# A nanobody against a pyrroline-5-carboxylate reductase domain

The target was a pyrroline-5-carboxylate reductase catalytic N-terminal domain-containing protein from Actinomycetes. All structures and changes in binding described here came from computation, not experiment.

Target: MRIGILGAGVMADALGTRWAAAGHELMVAGRTAEKAHALAQKWGGHAGDFREAAAFGDVVLIAVLYQGMSATLAEIGDALRGKPVIDCNNPVEVDRFTLVTAPGRAMARDIQDATGGQVVKAFNLCHARVWEMAPPLFDGRRLAVPYCTDHPAAAAVARQLIGDVGGEPVPVGDLRHAHNLEAMAAIVISLLFGGRDPSTVFNLVDAHPPT

Starting nanobody, numbered sequentially along the chain: DVQLVESGGGLVQAGGSLRVSCAASGRTSRIILMGWFRQAPGKEREFVAAIDYFTNKTYYADSVKGRFTISRDSAKNTVYLQMNSLKPEDTAVYYCAAATPKGYDKFLRNGGADYWGQGTQVTVSS

The two are predicted to dock like this:
């Protein structure tokens, strides 16, 4: 399918590289035209401005940092209305590692409300370099990618795109759960910034003794 | 479809402080920027301050920077303007204003807003 990619940073590179390899047609936009052109050339895809990339996609990945969200949404106008939109953003300030959103609100919800897009929260819980592994296997299993959305059609698109990067799509509910995913990311980022070993973060242990 | 209602204006002596507030209601889901413009007698309406809904970044006109603080109630669609060290030249009708993505650049460039309140008078006496 056609994938519009808004942003030319590390997440856009990691996911776009996998999606290009899977045969999807891509158009990327970024604040730095050089970075966008370099990614497009790497993928055999297209570079454009934010409006062009948003209009191009059957699905759009929002990979800009939260600091640039309002300006990006202003530039794209109505181009996201009714489209599947994948939001991988973490609205986490780096001073206190807290969410910048209103209590109980998810940035994914705010994006959906502002744009009319069919937003899916996905790809927000691991570092972009994980998708450079081909495939990202842990104990012989594909890495779970939790996702949530209000829209069954957008869910189907997300499952395909998660599968295409070698992840295991795991539905966690409607978009109300995006706040939970963003809050988890705030804690994970805080722990990793403090130098914790990623392999020991959020380990769930079996409380039953082995027999 | 969006209603903006200001409150908290009044008369204050120079050097004093006032806090004005604006409650938004109706179809507010597309608002990404809220803030304040003001209009003094015989002058054009001018930008004062704004707060970005996604980032909480604040913007100020040079004439009020360091004296005015815009904030948002995270639980409500309400913005506040704390006006300290008030001067007689701050006397104006203060209008609450809001922008959707469409009006974002216009708002920050002192070109107006998508939605307006009715205004609240602020008078600073010497």
């Amino acid at each position: 399918m056609r994938i519009g990619i808004l942003g030319a940073g590390v997440m856009a590179d990691a996911l776009g590289t996998r999606w290009a390899a899977a045969g999807h047609e891509l158009m990327v936009a970024g604040r730095t035209a050089e970075k966008a052109h370099a990614l497009a050339q790497k993928w055999g895809g297209h570079a454009g401005d934010f409006r062009e990339a948003a209009a191009f996609g059957d699905v759009v990945l929002i990979a800009v940092l939260y600091q640039g969200m309002s300006a990006t949404l202003a530039e794209i106008g109505d181009a996201l209305r009714g489209k599947p939109v994948i939001d991988c953003n973490n609205p986490v300030e780096v001073d206190r590692f807290t969410l910048v959103t209103a209590p109980g609100r998810a940035m994914a919800r705010d994006i959906q409300d502002a744009t009319g897009g069919q937003v899916v929260k996905a790809f927000n819980l691991c570092h972009a370099r994980v998708w450079e592994m081909a495939p990202p296997l842990f104990d012989g299993r594909r890495l779970a990618v939790p996702y949530c959305t209000d829209h069954p059609a957008a869910a189907a698109v997300a499952r395909q795109l998660i599968g295409d990067v070698g992840g295991e799509p795991v539905p966690v509910g409607d978009l109300r759960h995006a706040h939970n995913l963003e809050a988890m990311a705030a804690i994970v980022i805080s722990l990793l910034f403090g130098g914790r070993d990623p392999s020991t973060v959020f380990n769930l242990v079996d409380a039953h003794p082995p027999t | 479809d969006v209603q903006l209602v200001e409150s908290g204006g009044g008369l204050v002596q120079a050097g004093g402080s006032l806090r004005v507030s604006c409650a938004a209601s109706g179809r507010t889901s597309r608002i990404i920027l809220m803030g304040w413009f003001r209009q003094a007698p015989g002058k054009e309406r001018e930008f004062v301050a704004a707060i970005d809904y996604f980032t909480n970044k604040t913007y100020y006109a040079d004439s009020v920077k360091g004296r005015f603080t815009i904030s948002r109630d995270s639980a409500k669609n309400t913005v506040y303007l704390q006006m300290n060290s008030l001067k007689p030249e701050d006397t104006a009708v203060y209008y609450c204003a809001a922008a959707t993505p469409k009006g974002y650049d216009k708002f920050l460039r002192n070109g107006g807003a998508d939605y307006w309140g009715q205004g609240t008078q602020v008078t600073v006496s010497s």

The nanobody sat across two target helices, one bearing Met69 to Ala74 and the other Met107 to Ala114. Its CDR2 reached both helices and the neighbouring loops, while CDR3 lay along the first. In CDR1, Ile32 touched target Ser70, and Arg30 formed a salt bridge with target Asp78 and a hydrogen bond to the Ala114 backbone, close to the like-charged Arg81.

## Trial 1: Tyr104 to Val

CDR3's Tyr104 rested on target Ser70, Ala71 and Ala74. With valine there, computed binding went down sharply, and no reliable pose emerged. Such small target residues leave a shallow surface that a broad ring can probably cover and a short branch cannot.

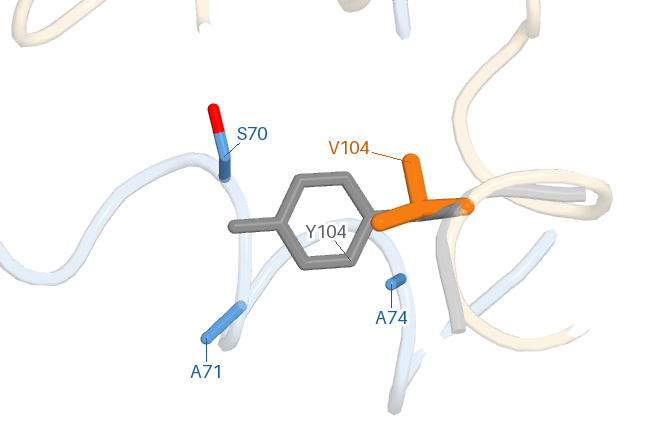
Tyr104 to Val beside Ser70, Ala71 and Ala74, with the old side chain gray, the new one orange and target residues blue. These views use one predicted model apiece and draw its polar contacts as dashes; the text goes by what most predictions agree on, which may be fewer bonds.

## Trial 2: Thr55 to Gln, Tyr104 to Arg

Thr55 in CDR2 leaned on target Tyr66 and Gln67, while Tyr104 covered the first helix. The pair ranked far worse and could not be placed with confidence. Losing the ring may again have mattered, but either swap could have been responsible.

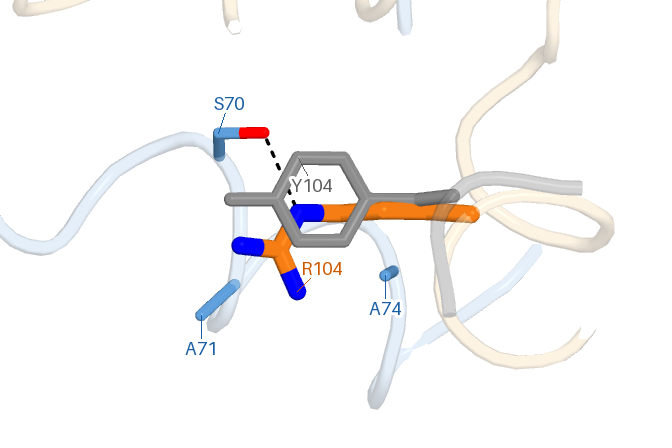
Tyr104 to Arg, with target Ser70, Ala71 and Ala74.

## Trial 3: Asn56 to Tyr

CDR2's Asn56 hydrogen-bonded to the backbone of target Val100. Tyrosine made a far poorer predicted binder, with no dependable pose. The ring probably could not reproduce a bond made by a short amide.

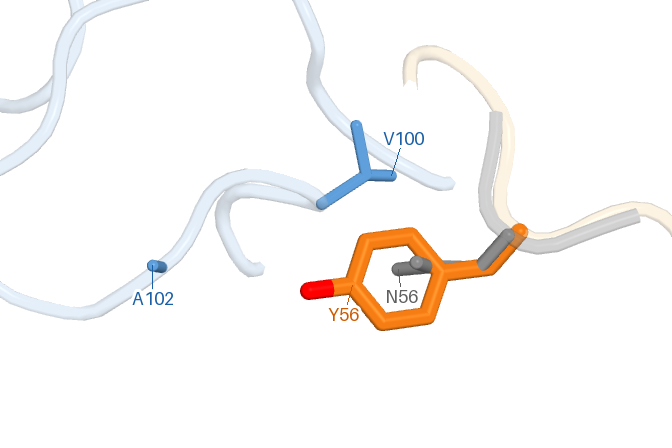
Asn56 to Tyr, with target Val100 and Ala102.

## Trial 4: Phe54 to Met, Thr55 to Tyr

Phe54 in CDR2 lay between the helices, touching target Met69, Ser70, Leu73, Met107, Asp110 and Ile111; Thr55 met Tyr66 and Gln67. This variant came out behind in the prediction, its placement uncertain. A flexible methionine or a bulky tyrosine might each have disturbed the fit.

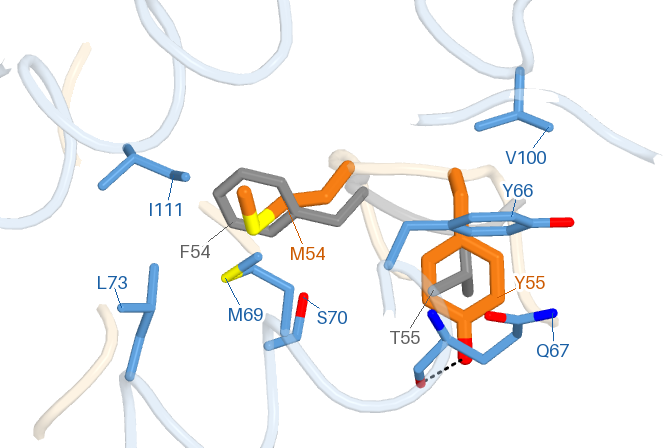
Phe54 to Met and Thr55 to Tyr, with target Tyr66, Gln67, Met69, Ser70, Leu73, Val100 and Ile111.

## Trial 5: Ser29 to Leu, Asp52 to Leu

CDR1's Ser29 touched target Asp113, and CDR2's Asp52 hydrogen-bonded to target Ser70. Together the swaps were expected to reduce affinity greatly, and no convincing pose remained. Both put hydrocarbon against polar partners, and leucine cannot make the Ser70 bond, though their effects were not separated.

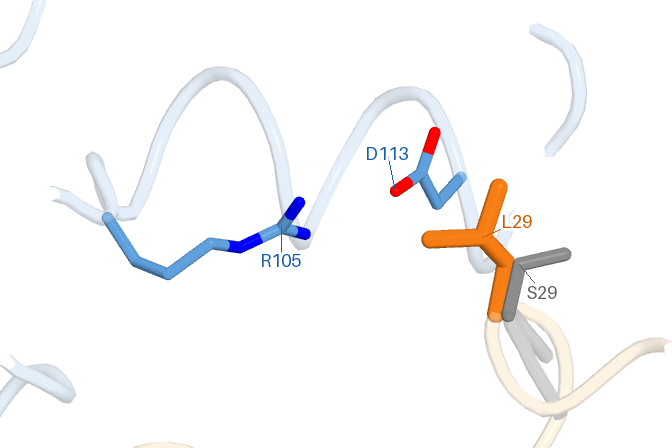
Ser29 to Leu, overlaid on the earlier pose, with target Arg105 and Asp113.

## Trial 6: Tyr53 to Leu, Gly111 to Tyr

Tyr53 in CDR2 lay against target Asp110, whereas Gly111 in CDR3 had no lasting target contact. The variant ranked about the same and was not kept. Neither new side chain engaged the target steadily, and Phe54 lost touch with Ser70. The Tyr53 contact therefore seemed dispensable, at least in this pairing.

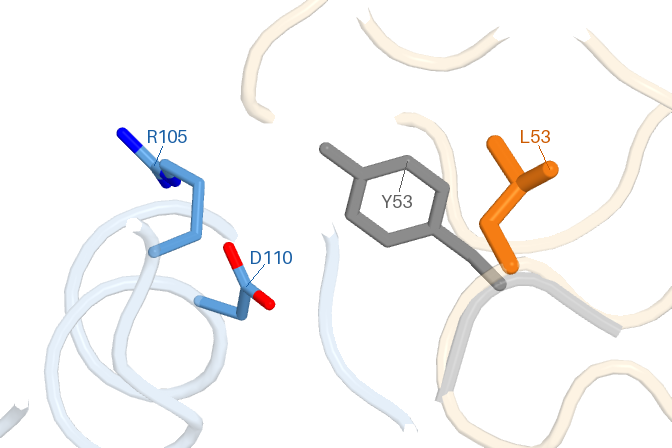
Tyr53 to Leu, with target Arg105 and Asp110.

## Trial 7: Asp105 to Asn

Asp105 in CDR3 made no persistent contact with the target. Asparagine came out ahead in the prediction, and this variant became the working design. The amide only grazed target Ala74, too little to explain the gain. Removing a negative charge near a site with several aspartates may have helped.

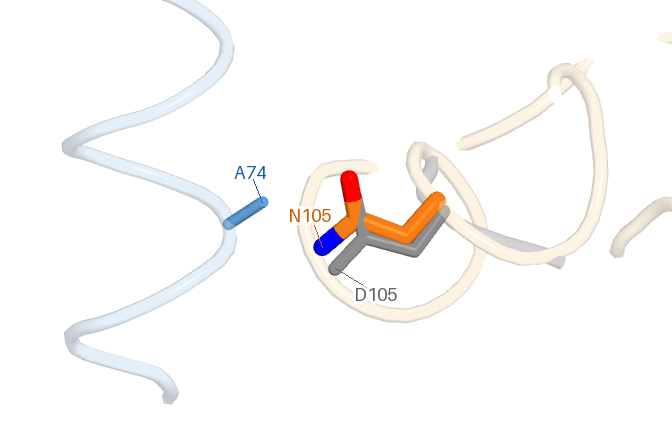
Asp105 to Asn, with target Ala74.

## Trial 8: Asp52 to Lys

Asp52 supplied a hydrogen bond to target Ser70. Computed binding fell steeply with lysine, and the pose became unreliable. Like leucine earlier, lysine cannot accept a hydrogen bond through its side chain, which suggests a need for a short acceptor here.

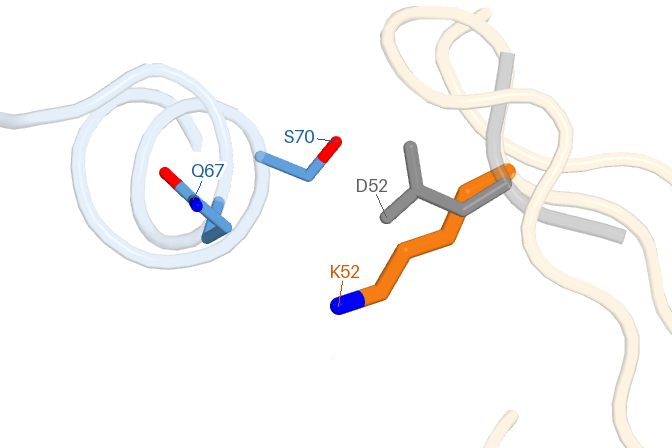
Asp52 to Lys, with target Gln67 and Ser70.

## Trial 9: Phe54 to Leu

Phe54 spanned the largely hydrophobic patch around target Met69, Leu73, Met107 and Ile111. Leucine gave a better predicted binder and joined the working design. It retained only the contacts with Met69 and Asp110, while binder Pro101 newly reached target Ala114. A more compact hydrophobic group perhaps let the neighbouring loop settle closer.

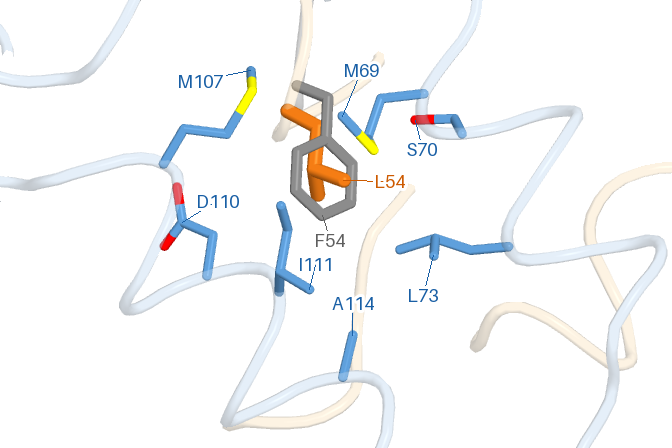
Phe54 to Leu, with target Met69, Ser70, Leu73, Met107, Asp110, Ile111 and Ala114.

## Trial 10: Leu54 to Lys

Leu54 now sat against target Met69 and Asp110. Lysine ranked far worse, leaving no trustworthy pose. Although Asp110 offered a possible charge partner, burying a charge among the surrounding hydrophobic residues probably cost too much.

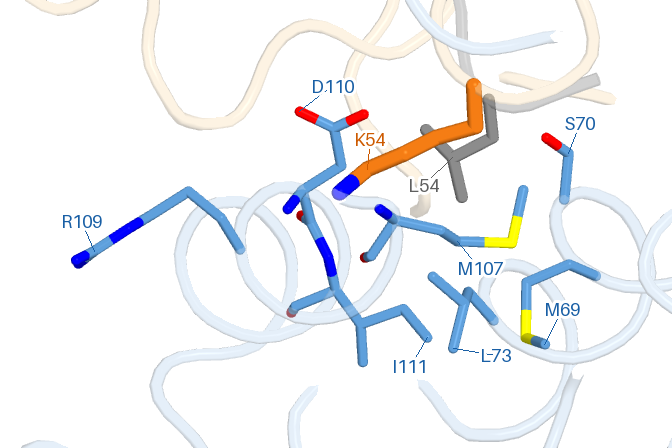
Leu54 to Lys, overlaid on the earlier pose, with target Met69, Ser70, Leu73, Met107, Arg109, Asp110 and Ile111.

## Trial 11: Thr55 to Ser, Pro101 to Val

Thr55 touched target Tyr66 and Gln67, and CDR3's Pro101 touched Leu73 and Ala114. Computed binding went up, so both swaps entered the working design. Ser55 kept only Gln67 and Val101 only Leu73. Leu54 gained target Ser70, while framework Ser74 lost a contact with target Pro103. Trimming position 55 may have eased CDR2 into place, or valine may have suited Leu73 better; neither swap was tested alone.

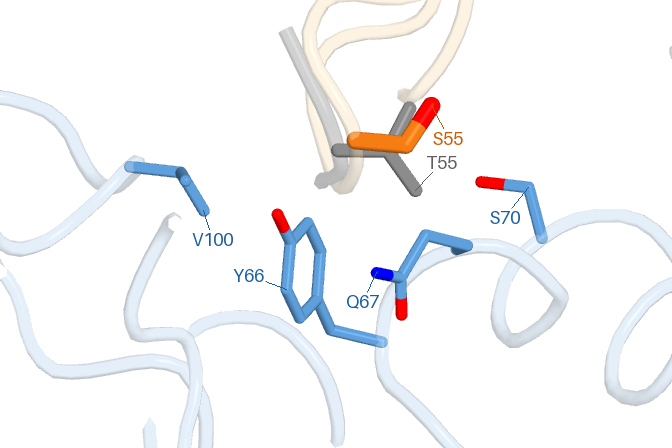
Thr55 to Ser, with target Tyr66, Gln67, Ser70 and Val100.

## Trial 12: Leu54 to Lys, Val101 to Phe

Leu54 contacted target Met69, Ser70 and Asp110, and Val101 met Leu73. The combination was a much poorer predicted binder and could not be positioned reliably. Lysine had already caused a large drop alone, so this said little about phenylalanine.

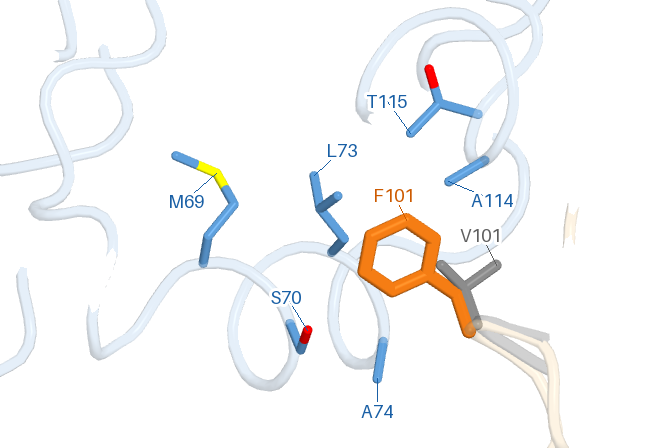
Val101 to Phe, overlaid on the earlier pose, with target Met69, Ser70, Leu73, Ala74, Ala114 and Thr115.

## Trial 13: Ser29 to Ile, Ser55 to His

The two serines touched target Asp113 and Gln67, respectively. Their replacement came out far behind in the prediction, without a well-defined pose. Isoleucine may have been ill suited to the aspartate, or histidine too large for the loop; the pairing left this open.

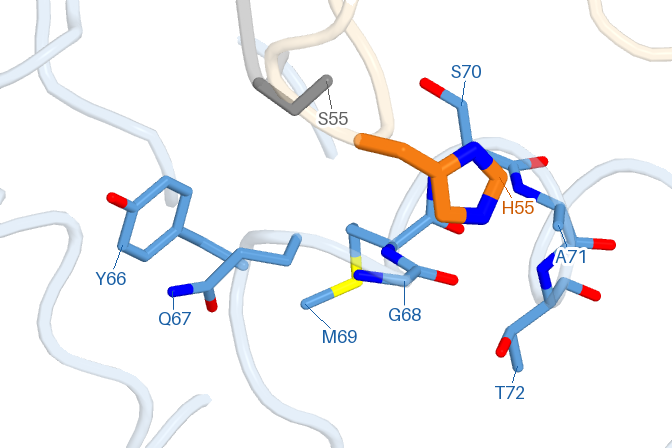
Ser55 to His, overlaid on the earlier pose, with target residues Tyr66 through Thr72.

## Trial 14: Ser55 to Gln, Tyr104 to Asp

Ser55 lay beside target Gln67, and Tyr104 still covered Ser70, Ala71 and Ala74. These swaps were expected to reduce affinity substantially. Gln55 touched target Tyr66 and Val100 and hydrogen-bonded to the Gln67 backbone, but Asp104 made no steady contact.

Elsewhere, binder Ile32 shifted from Ser70 to Ala74, framework Ser74 left Ala102, Arg30 paired with Asp78, and Arg27 approached the like-charged Arg81. The new bonds apparently could not offset the lost ring and altered seating, though glutamine may have contributed to the drop.

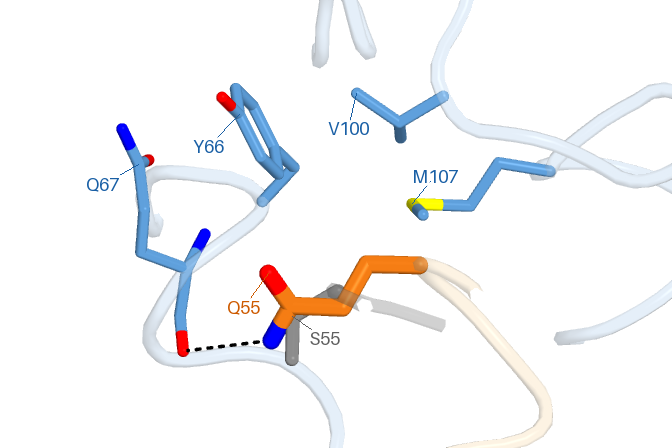
Ser55 to Gln, with target Tyr66, Gln67, Val100 and Met107.

## Trial 15: Leu54 to Gln

Leu54 nestled against target Met69, Ser70 and Asp110. Glutamine ranked far worse, with no credible pose. Since it is neutral and similar in size to leucine, polarity itself seemed unwelcome here.

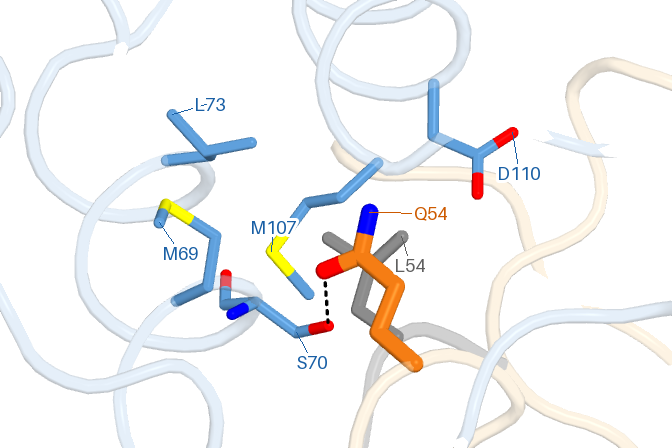
Leu54 to Gln, with target Met69, Ser70, Leu73, Met107 and Asp110.

## Trial 16: Ser55 to Gly

Ser55 touched only target Gln67. Glycine left computed binding essentially unchanged, and serine stayed. Gly55 just brushed Tyr66, Gln67 and Ser70, while Asn56 traded its backbone hydrogen bond for simple contact with Val100. The serine side chain thus seemed to add little, and that bond alone might not explain the preference for asparagine over tyrosine at 56.

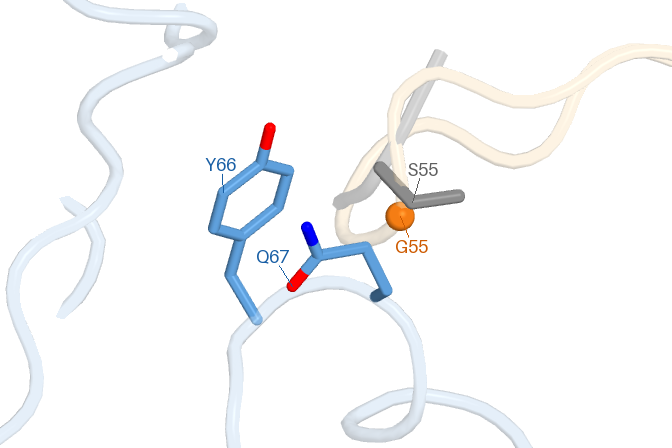
Ser55 to Gly, with target Tyr66 and Gln67.

## What this target wants from a binder

The best design came from trial 11 and carried Phe54 to Leu, Thr55 to Ser, Pro101 to Val and Asp105 to Asn. It was a far better predicted binder than the start, with a confidently modelled interface.

Final nanobody: DVQLVESGGGLVQAGGSLRVSCAASGRTSRIILMGWFRQAPGKEREFVAAIDYLSNKTYYADSVKGRFTISRDSAKNTVYLQMNSLKPEDTAVYYCAAATVKGYNKFLRNGGADYWGQGTQVTVSS

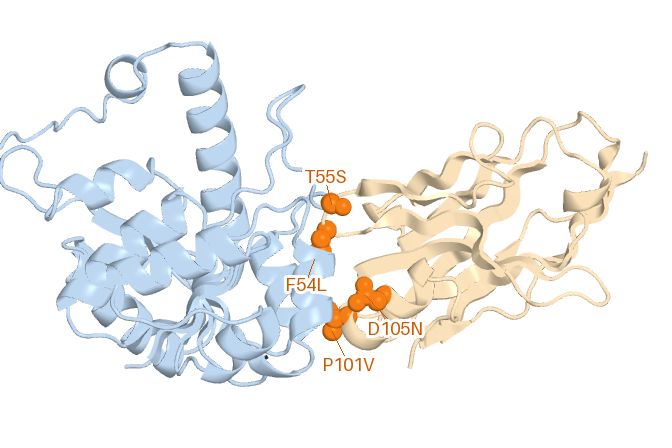
The final complex, with the target pale blue, the binder pale orange and the changed side chains as orange spheres.

The predictions favored an interface carried by CDR2 and CDR3: a compact hydrophobic Leu54 by target Met69, a short acceptor in Asp52 for Ser70, Asn56 by the Val100 backbone, and the broad ring of Tyr104 over Ser70, Ala71 and Ala74. Neutral asparagine was preferred to aspartate at 105. Small residues suited position 55 and valine fitted against target Leu73, though the benefit of Ser55 and Val101 was seen only jointly.

The predictions argued against polar or charged side chains at 54, lysine at 52, tyrosine at 56 and giving up the ring at 104. Larger residues at 29 and 55 also accompanied losses, but always alongside another swap, so those warnings were less certain.